# Fitting a nanobody to a helical patch

A lone phenylalanine sits among the alanines and leucines of a helical patch, with charged side chains around the edges. That patch, on a DNA-binding protein from Acidobacteriota, is the site for this nanobody.

The target, possibly one domain of the full protein: MNPAADWLKQAERDLAAASDSAANGHHEWAAFQAQQCAEKAVKALVQALHGTVLGHAITEILRGLPTSVPVPATLFDNAYELDKVYVMGCYRNEFASGWPADYFTEKTSRELFAHAKQVLEFCRSQIP

The starting nanobody: EVQLVESGGGLVQAGGSLRLSCVASGIIIDDDVMAWYRQPPGNERDWVATIYRELTMYADSVKGRFTVSRDNAKNTLYLQMNSLEPEDTATYYCWDFEEQIWGQGTLVTVSS

In silico complex, binder last:
């Protein structure tokens, strides 16, 4: 069993789910799934490095990586944008279904997807 | 200009096979999340298959009969459809997630 590979597979499935959400015009779900993809990708990397992950902030997880991991400065910008999606989800829009769809547009989901893909590809490149 | 152009549709008898192509221009699709959807006459568009790198996923109704693949040298997405049934009759659409664009569609008609 390879926990890092399991997290990567889950991340890839979240990316596929984001695609289907966007194809159906559900950009709020596409944004959430893009964030989930990136979060699981950084968890996969931490698992591959035999670390422990606490929390959901992608930027914090990246900062916690060993200095031998060559995290590009631009990846922190990508992670920052994705962390905003998680914070917005913590607002008390009661009963989960309350994510305001009007916060997320086609442009928003495309940009967040691009950020998530950069995080996923970096993490994949660091996992043997 | 970014375009996706589907081809390969046509009339085929039940039990037959058909291969659809989706040629991309204006973008490189090597690493894109891409998918096939279909819209049966008078019905809503249904998901068929998704591909991203080594990941392939299929709707239960086509699993084992359809195969999605990609040829990066030709910048082309394929859908190999085997053991076709009349219920597979639909217009088939190619979707690129990164660009969030659809192709124009190619009609597949499966006759009994």
């Amino acid at each position: 069993m390879n926990p890092a590979a399991d997290w990567l597979k889950q991340a890839e499935r979240d990316l596929a789910a984001a695609s289907d959400s966007a194809a159906n015009g559900h950009h709020e779900w596409a944004a959430f799934q893009a964030q989930q993809c990136a979060e699981k990708a950084v968890k996969a990397l931490v698992q591959a490095l035999h670390g422990t992950v606490l929390g959901h902030a992608i930027t914090e997880i990246l900062r916690g990586l060993p200095t031998s991991v060559p995290v590009p400065a631009t990846l922190f910008d990508n992670a920052y944008e994705l962390d905003k999606v998680y914070v917005m989800g913590c607002y008390r829009n009661e009963f989960a279904s309350g994510w305001p769809a009007d916060y997320f547009t086609e442009k928003t989901s495309r940009e967040l997807f691009a950020h998530a893909k950069q995080v996923l590809e970096f993490c994949r490149s660091q996992i043997p | 200009e970014v375009q996706l152009v589907e081809s390969g549709g046509g009339l085929v008898q039940a039990g037959g096979s058909l291969r659809l192509s989706c040629v991309a221009s204006g973008i490189i699709i090597d690493d894109d999340v891409m998918a096939w959807y279909r819209q049966p006459p008078g019905n809503e568009r249904d998901w068929v298959a998704t591909i991203y790198r080594e990941l392939t996923m299929y709707a239960d109704s086509v699993k084992g009969r359809f195969t999605v693949s990609r040829d990066n040298a030709k910048n082309t997405l394929y859908l190999q459809m085997n053991s076709l049934e009349p219920e597979d009759t639909a217009t088939y659409y190619c979707w690129d997630f990164e660009e969030q664009i659809w192709g124009q569609g190619t009609l597949v008609t499966v006759s009994s």

All structures and binding changes here are computed predictions, not observations. Residues are numbered sequentially along each chain, not by an antibody scheme.

At the start, the binder's CDR3 loop lays Trp95 and Phe97 around target Ser19 and Ala22. CDR1 sets Val33 against target Leu15 and Phe113, while CDR2 reaches target Glu12 and Glu121. Each mutant is made from the current lead, the best design so far, and compared with it.

## 1. Phe97 to Glu

If the binder is given Phe97 to Glu, it is predicted to bind far worse. Phe97 rests against target Ala18, Ser19, Ala22 and Phe113, whereas the mutant has no reliable pose. Burying a charge in this mostly nonpolar spot is probably costly. The starting design stays.

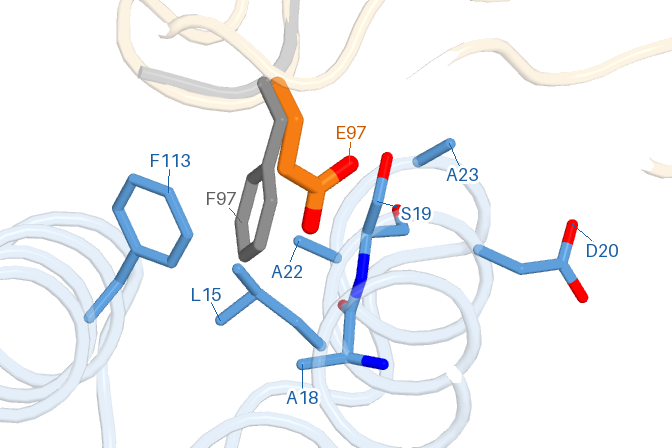
Phe97 to Glu is overlaid on the earlier pose, with the old side chain gray, the new one orange and target residues, including Ala22 and Phe113, blue. In every panel, a dashed line is a polar contact in that particular model; some don't hold up in repeat predictions, and the text doesn't count them.

## 2. Phe97 to Met and Glu99 to Phe

Benchmarked against the current lead, the mutant with Phe97 to Met and Glu99 to Phe ranks far higher for predicted binding. Flexible, nonpolar Met97 keeps target Ser19, Ala22 and Phe113 but lets go of Ala18. Glu99 had a backbone hydrogen bond to target Arg110; Phe99 only grazes that residue and Glu106. These contacts don't explain the gain, and neither mutation can take sole credit. Both carry forward.

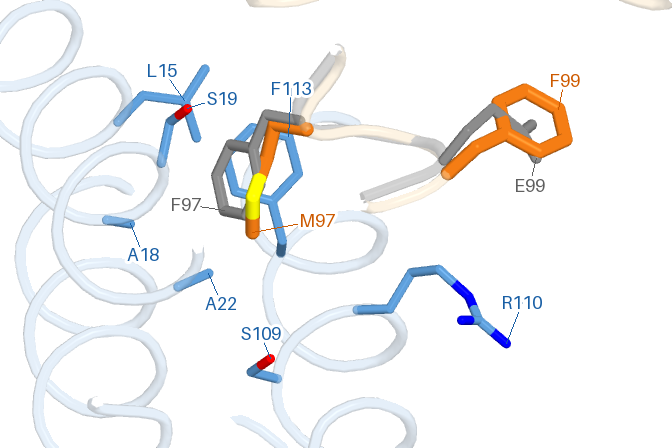
Phe97 to Met and Glu99 to Phe appear with target Ser19, Arg110 and Phe113.

## 3. Met97 to Glu

Were the binder to take on Met97 to Glu, the expected result would be a large loss of binding. Methionine lies against target Ser19, Ala22 and Phe113, but glutamate leaves no convincing pose. Their similar lengths point to charge as the problem. Met97 stays.

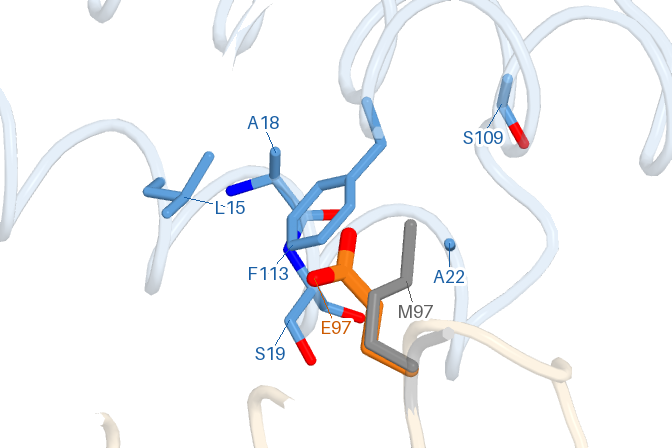
Met97 to Glu is overlaid on the earlier pose near target Ser19, Ala22 and Phe113.

## 4. Glu98 to Asp

Next is Glu98 to Asp, and predicted affinity improves. Both acids form a salt bridge from CDR3 to target Lys117, but the shorter aspartate leans on that lysine instead of target Phe113, perhaps making a snugger charge pair. Elsewhere, binder Arg53 gains packing against target Glu121, and binder Tyr52 loses target Leu120. Asp98 joins the current lead.

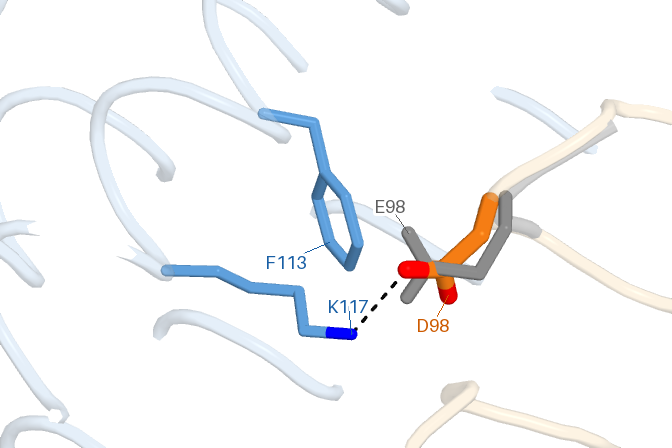
Glu98 to Asp appears with target Phe113 and Lys117.

## 5. Tyr52 to Ile and Arg53 to Val

Under Tyr52 to Ile and Arg53 to Val, modelled binding is roughly preserved. This CDR2 pair gives up a hydrogen bond and a salt bridge to target Glu121, which Val53 merely brushes. Ile52 keeps target Leu15 and trades Lys117 for Ala16. New nonpolar packing may offset the lost polar bonds. Neither mutation is kept.

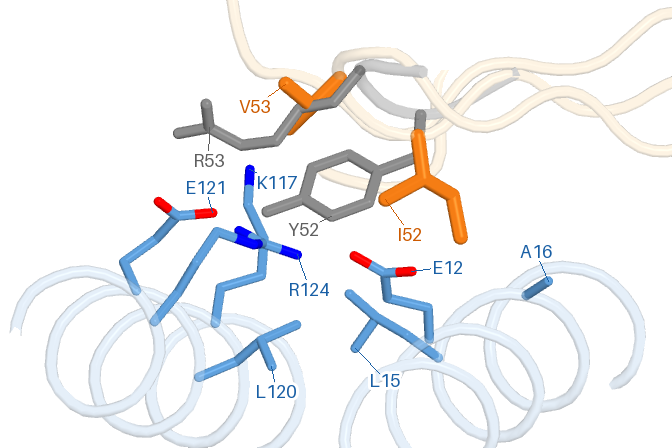
Tyr52 to Ile and Arg53 to Val appear with target Leu15, Ala16 and Glu121.

## 6. Met97 to Gly

Give the binder Met97 to Gly, and it is expected to bind far worse. Glycine has no side chain to cover target Ser19, Ala22 and Phe113, and the mutant cannot be placed with confidence. An unfilled space or a floppier loop could be responsible. Met97 remains.

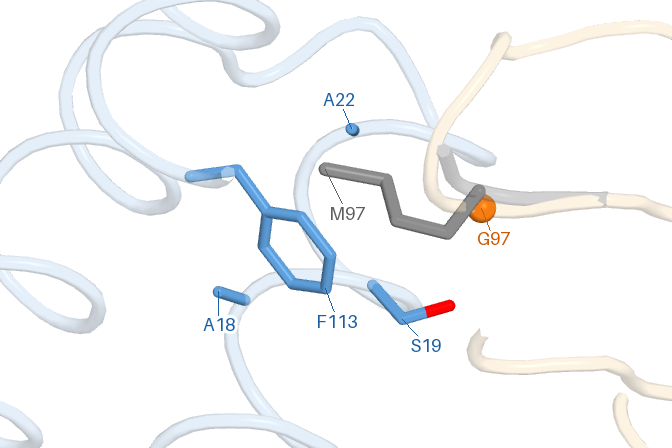
Met97 to Gly is overlaid on the earlier pose near target Ala22 and Phe113.

## 7. Val33 to Tyr and Tyr52 to Ile

Against the current lead, Val33 to Tyr with Tyr52 to Ile ranks far lower for predicted binding. Tyr33 retains valine's contacts with target Leu15 and Phe113 and adds Lys117. Ile52 meets only target Ala16, losing Leu15, Lys117 and Glu121. The bulky ring at 33 may crowd the interface, though the two effects can't be separated. Both are dropped.

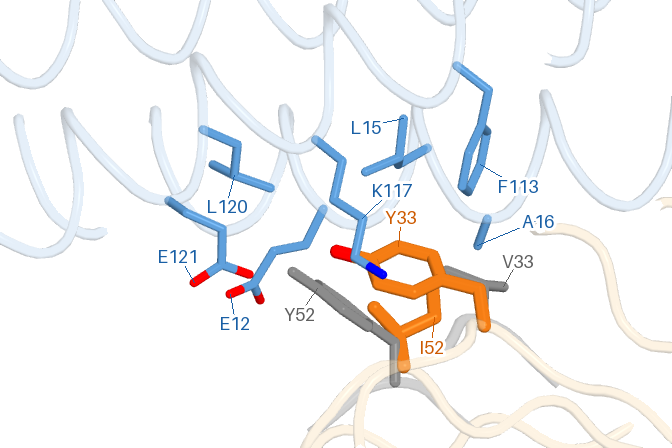
Val33 to Tyr and Tyr52 to Ile appear with target Leu15, Phe113 and Lys117.

## 8. Tyr52 to Ser and Phe99 to Gln

Were the binder to adopt Tyr52 to Ser and Phe99 to Gln, predicted binding would fall sharply. Ser52 hydrogen-bonds to target Glu12 but abandons Leu15, Lys117 and Glu121. Position 99 skims target Arg110 either way. Lost packing at 52 is a plausible cause, despite new contacts elsewhere, but Gln99 may contribute. The current lead stands.

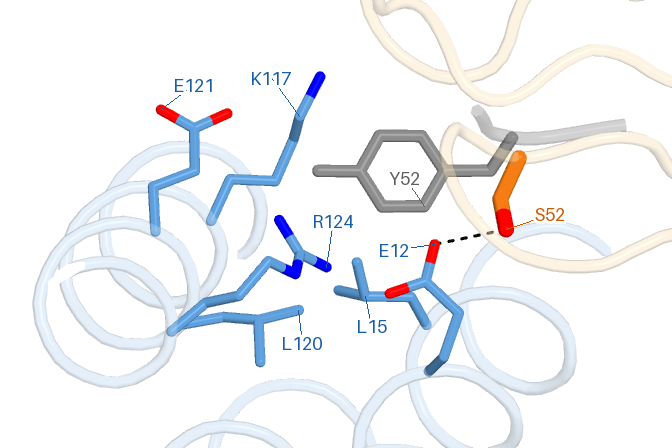
Tyr52 to Ser appears with target Glu12, Leu15 and Glu121.

## 9. Asp31 to His and Trp95 to Tyr

Next come Asp31 to His and Trp95 to Tyr, and computed affinity drops steeply. In the current lead, Asp31 in CDR1 makes a backbone hydrogen bond to target Lys117, while Trp95 hydrogen-bonds to target Ser19 and covers Ala22 and Ala23. Tyrosine may not manage both of tryptophan's jobs, but with two mutations and no dependable pose, the cause stays open. Neither is retained.

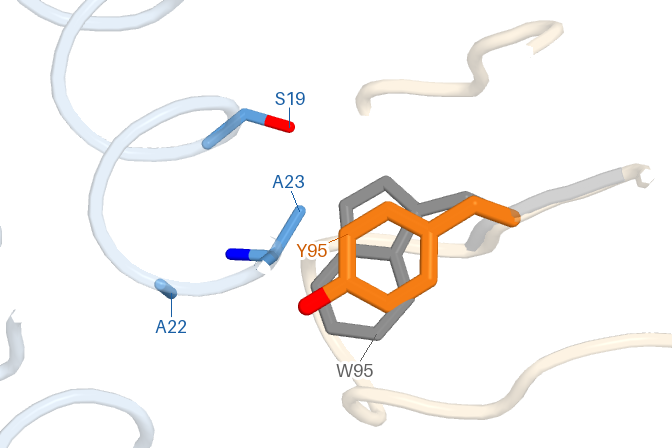
Trp95 to Tyr is overlaid on the earlier pose near target Ser19, Ala22 and Ala23.

## 10. Val33 to Ile

Predicted binding under Val33 to Ile is severely impaired. Both side chains touch target Leu15 and Phe113, and the only loss is binder Arg53's packing against target Glu121. That hardly explains so large a drop; possibly there is no room for another carbon. Val33 stays.

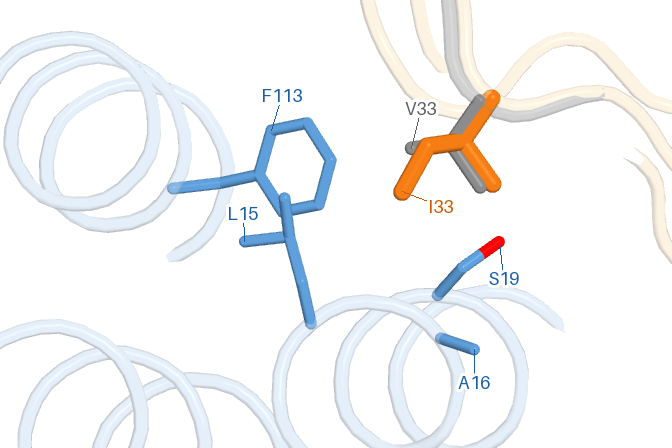
Val33 to Ile appears with target Leu15 and Phe113.

## 11. Arg53 to His

If the binder is given Arg53 to His, it is expected to bind about as well. The salt bridge to target Glu121 fades to a glancing touch, while binder Met57 picks up target Arg13. Arg53 also sits near the target's positive Arg124, so losing that repulsion may balance losing the attraction. Arg53 stays.

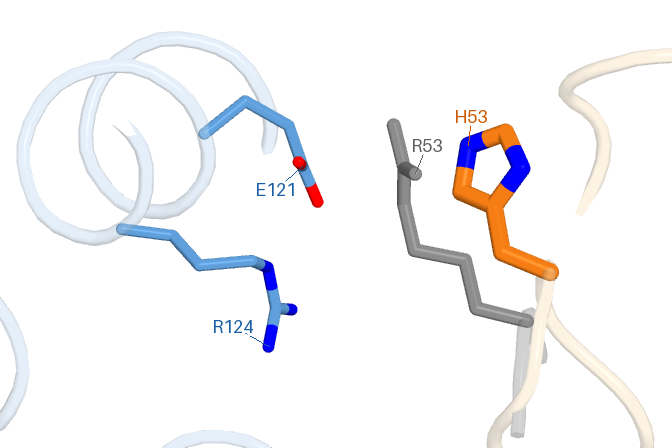
Arg53 to His appears with target Glu121 and Arg124.

## 12. Leu55 to Phe

Compared with the current lead, Leu55 to Phe ranks higher for predicted binding. Leucine at this CDR2 position reaches only target Glu12, while the ring spans Glu12, Arg13 and Ala16. Binder Thr50 also settles against target Ala16. Broader coverage of the helix may contribute, though the loop's shape could matter too. Phe55 carries forward.

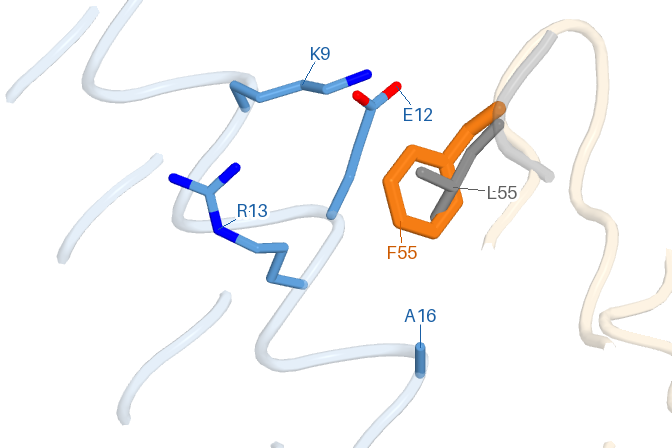
Leu55 to Phe appears with target Glu12, Arg13 and Ala16.

## 13. Asp32 to Glu and Tyr52 to Pro

Were the binder to take on Asp32 to Glu and Tyr52 to Pro, modelled binding would be far weaker. Asp32 in CDR1 hardly reaches target Lys117, whereas Tyr52 engages target Leu15, Lys117 and Glu121. The mutant has no trustworthy pose. Proline removes the aromatic ring and may distort CDR2, but Glu32 could share the blame. Both are discarded.

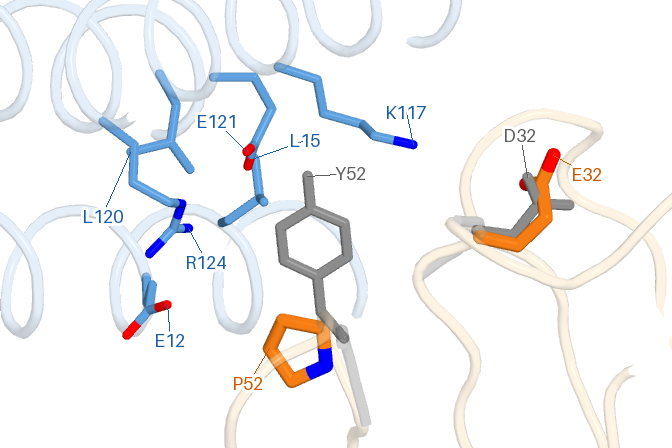
Asp32 to Glu and Tyr52 to Pro are overlaid on the earlier pose near target Leu15, Lys117 and Glu121.

## 14. Tyr52 to Asn

With Tyr52 to Asn alone, predicted affinity worsens greatly. Asparagine just grazes target Leu15 and loses Lys117 and Glu121. Binder Phe55 also comes away from target Arg13 and Ala16. Since isoleucine is tolerated in mutant 5, nonpolar bulk at 52 seems more important than the hydrogen bond. Tyr52 stays.

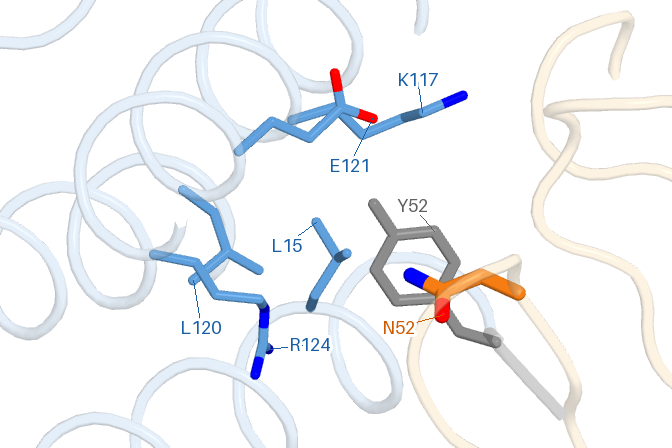
Tyr52 to Asn appears with target Leu15, Lys117 and Glu121.

## 15. Phe55 to Arg

Under Phe55 to Arg, computed binding is heavily impaired. The ring covering target Glu12, Arg13 and Ala16 is gone, and no clear pose emerges. Arginine could in principle pair with target Glu12, but repulsion from neighbouring Arg13 may outweigh that. Phe55 remains.

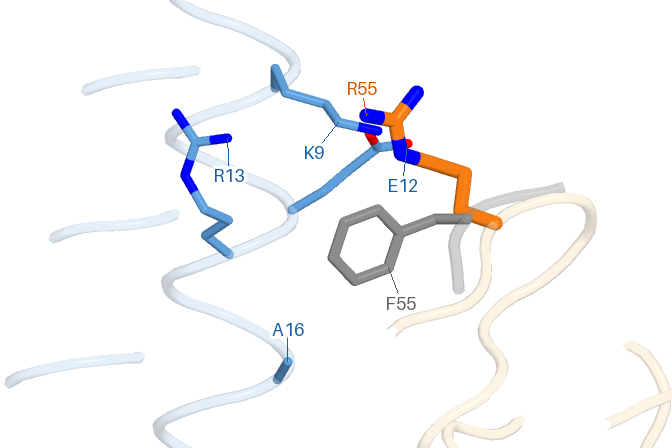
Phe55 to Arg is overlaid on the earlier pose near target Lys9, Glu12 and Arg13.

## 16. Phe55 to Pro

Give the binder Phe55 to Pro, and it is predicted to bind much as before. Proline makes no lasting target contact, giving up Glu12, Arg13 and Ala16, so contacts don't explain the tie. Its rigid backbone might compensate by steadying the loop. The current lead keeps Phe55.

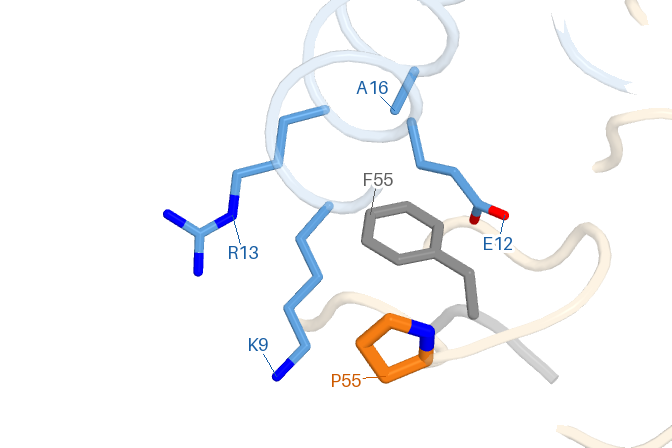
Phe55 to Pro appears with target Glu12, Arg13 and Ala16.

## 17. Arg53 to Ile and Phe55 to Leu

Benchmarked against the current lead, Arg53 to Ile with Phe55 to Leu ranks lower for predicted binding. Ile53 loses the salt bridge and only skims target Glu121 and Arg124. Leu55 retreats to target Glu12, and binder Thr50 loses target Ala16. Undoing mutant 12 could account for the decline, though Ile53 is untested alone. Neither is kept.

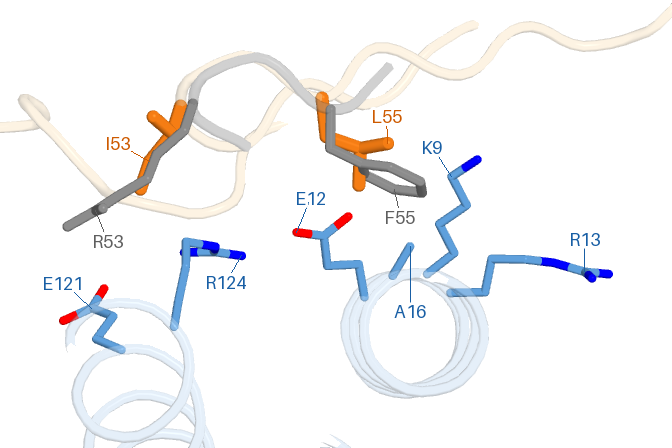
Arg53 to Ile and Phe55 to Leu appear with target Glu12, Ala16 and Glu121.

## 18. Arg53 to His

Were the binder to adopt Arg53 to His, now alongside Phe55, the expected result would be essentially unchanged binding. Histidine again sheds both the salt bridge to target Glu121 and the like-charge encounter with target Arg124, effects that may cancel. Arg53 stays.

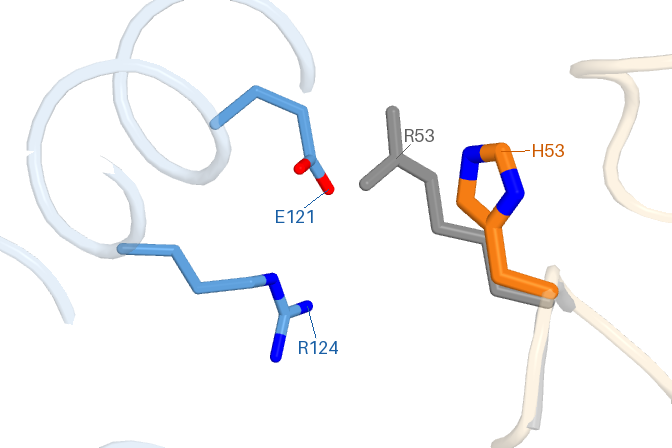
Arg53 to His is drawn beside target Glu121 and Arg124.

## What this target wants

The best design is mutant 12, which carries Leu55 to Phe, Phe97 to Met, Glu98 to Asp and Glu99 to Phe. Its interface is confidently modelled, and it is predicted to bind far better than the start.

Its sequence: EVQLVESGGGLVQAGGSLRLSCVASGIIIDDDVMAWYRQPPGNERDWVATIYREFTMYADSVKGRFTVSRDNAKNTLYLQMNSLEPEDTATYYCWDMDFQIWGQGTLVTVSS

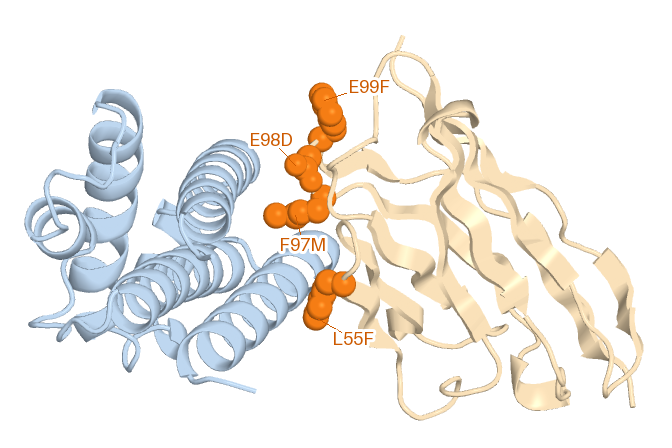
The final complex shows the target in pale blue, the binder in pale orange and the mutated side chains as orange spheres.

The predictions favor a closely fitted, nonpolar core over target Leu15, Ala22 and Phe113. On the binder, that means a substantial hydrophobic side chain such as methionine at 97, a small valine at 33, and tyrosine or perhaps other nonpolar bulk at 52. Trp95 is worth keeping, though it is never changed alone. Binder Asp31, Tyr37, Gln100 and Trp102 make the same contacts in the starting and best designs.

At the edges, the predictions prefer aspartate to glutamate at binder position 98, opposite target Lys117, and phenylalanine to leucine at 55, where proline does about as well. Arg53's salt bridge appears dispensable, and Phe99's own contribution is unresolved.

They argue against glutamate or glycine at 97, extra bulk at 33, small polar side chains at 52 and arginine at 55.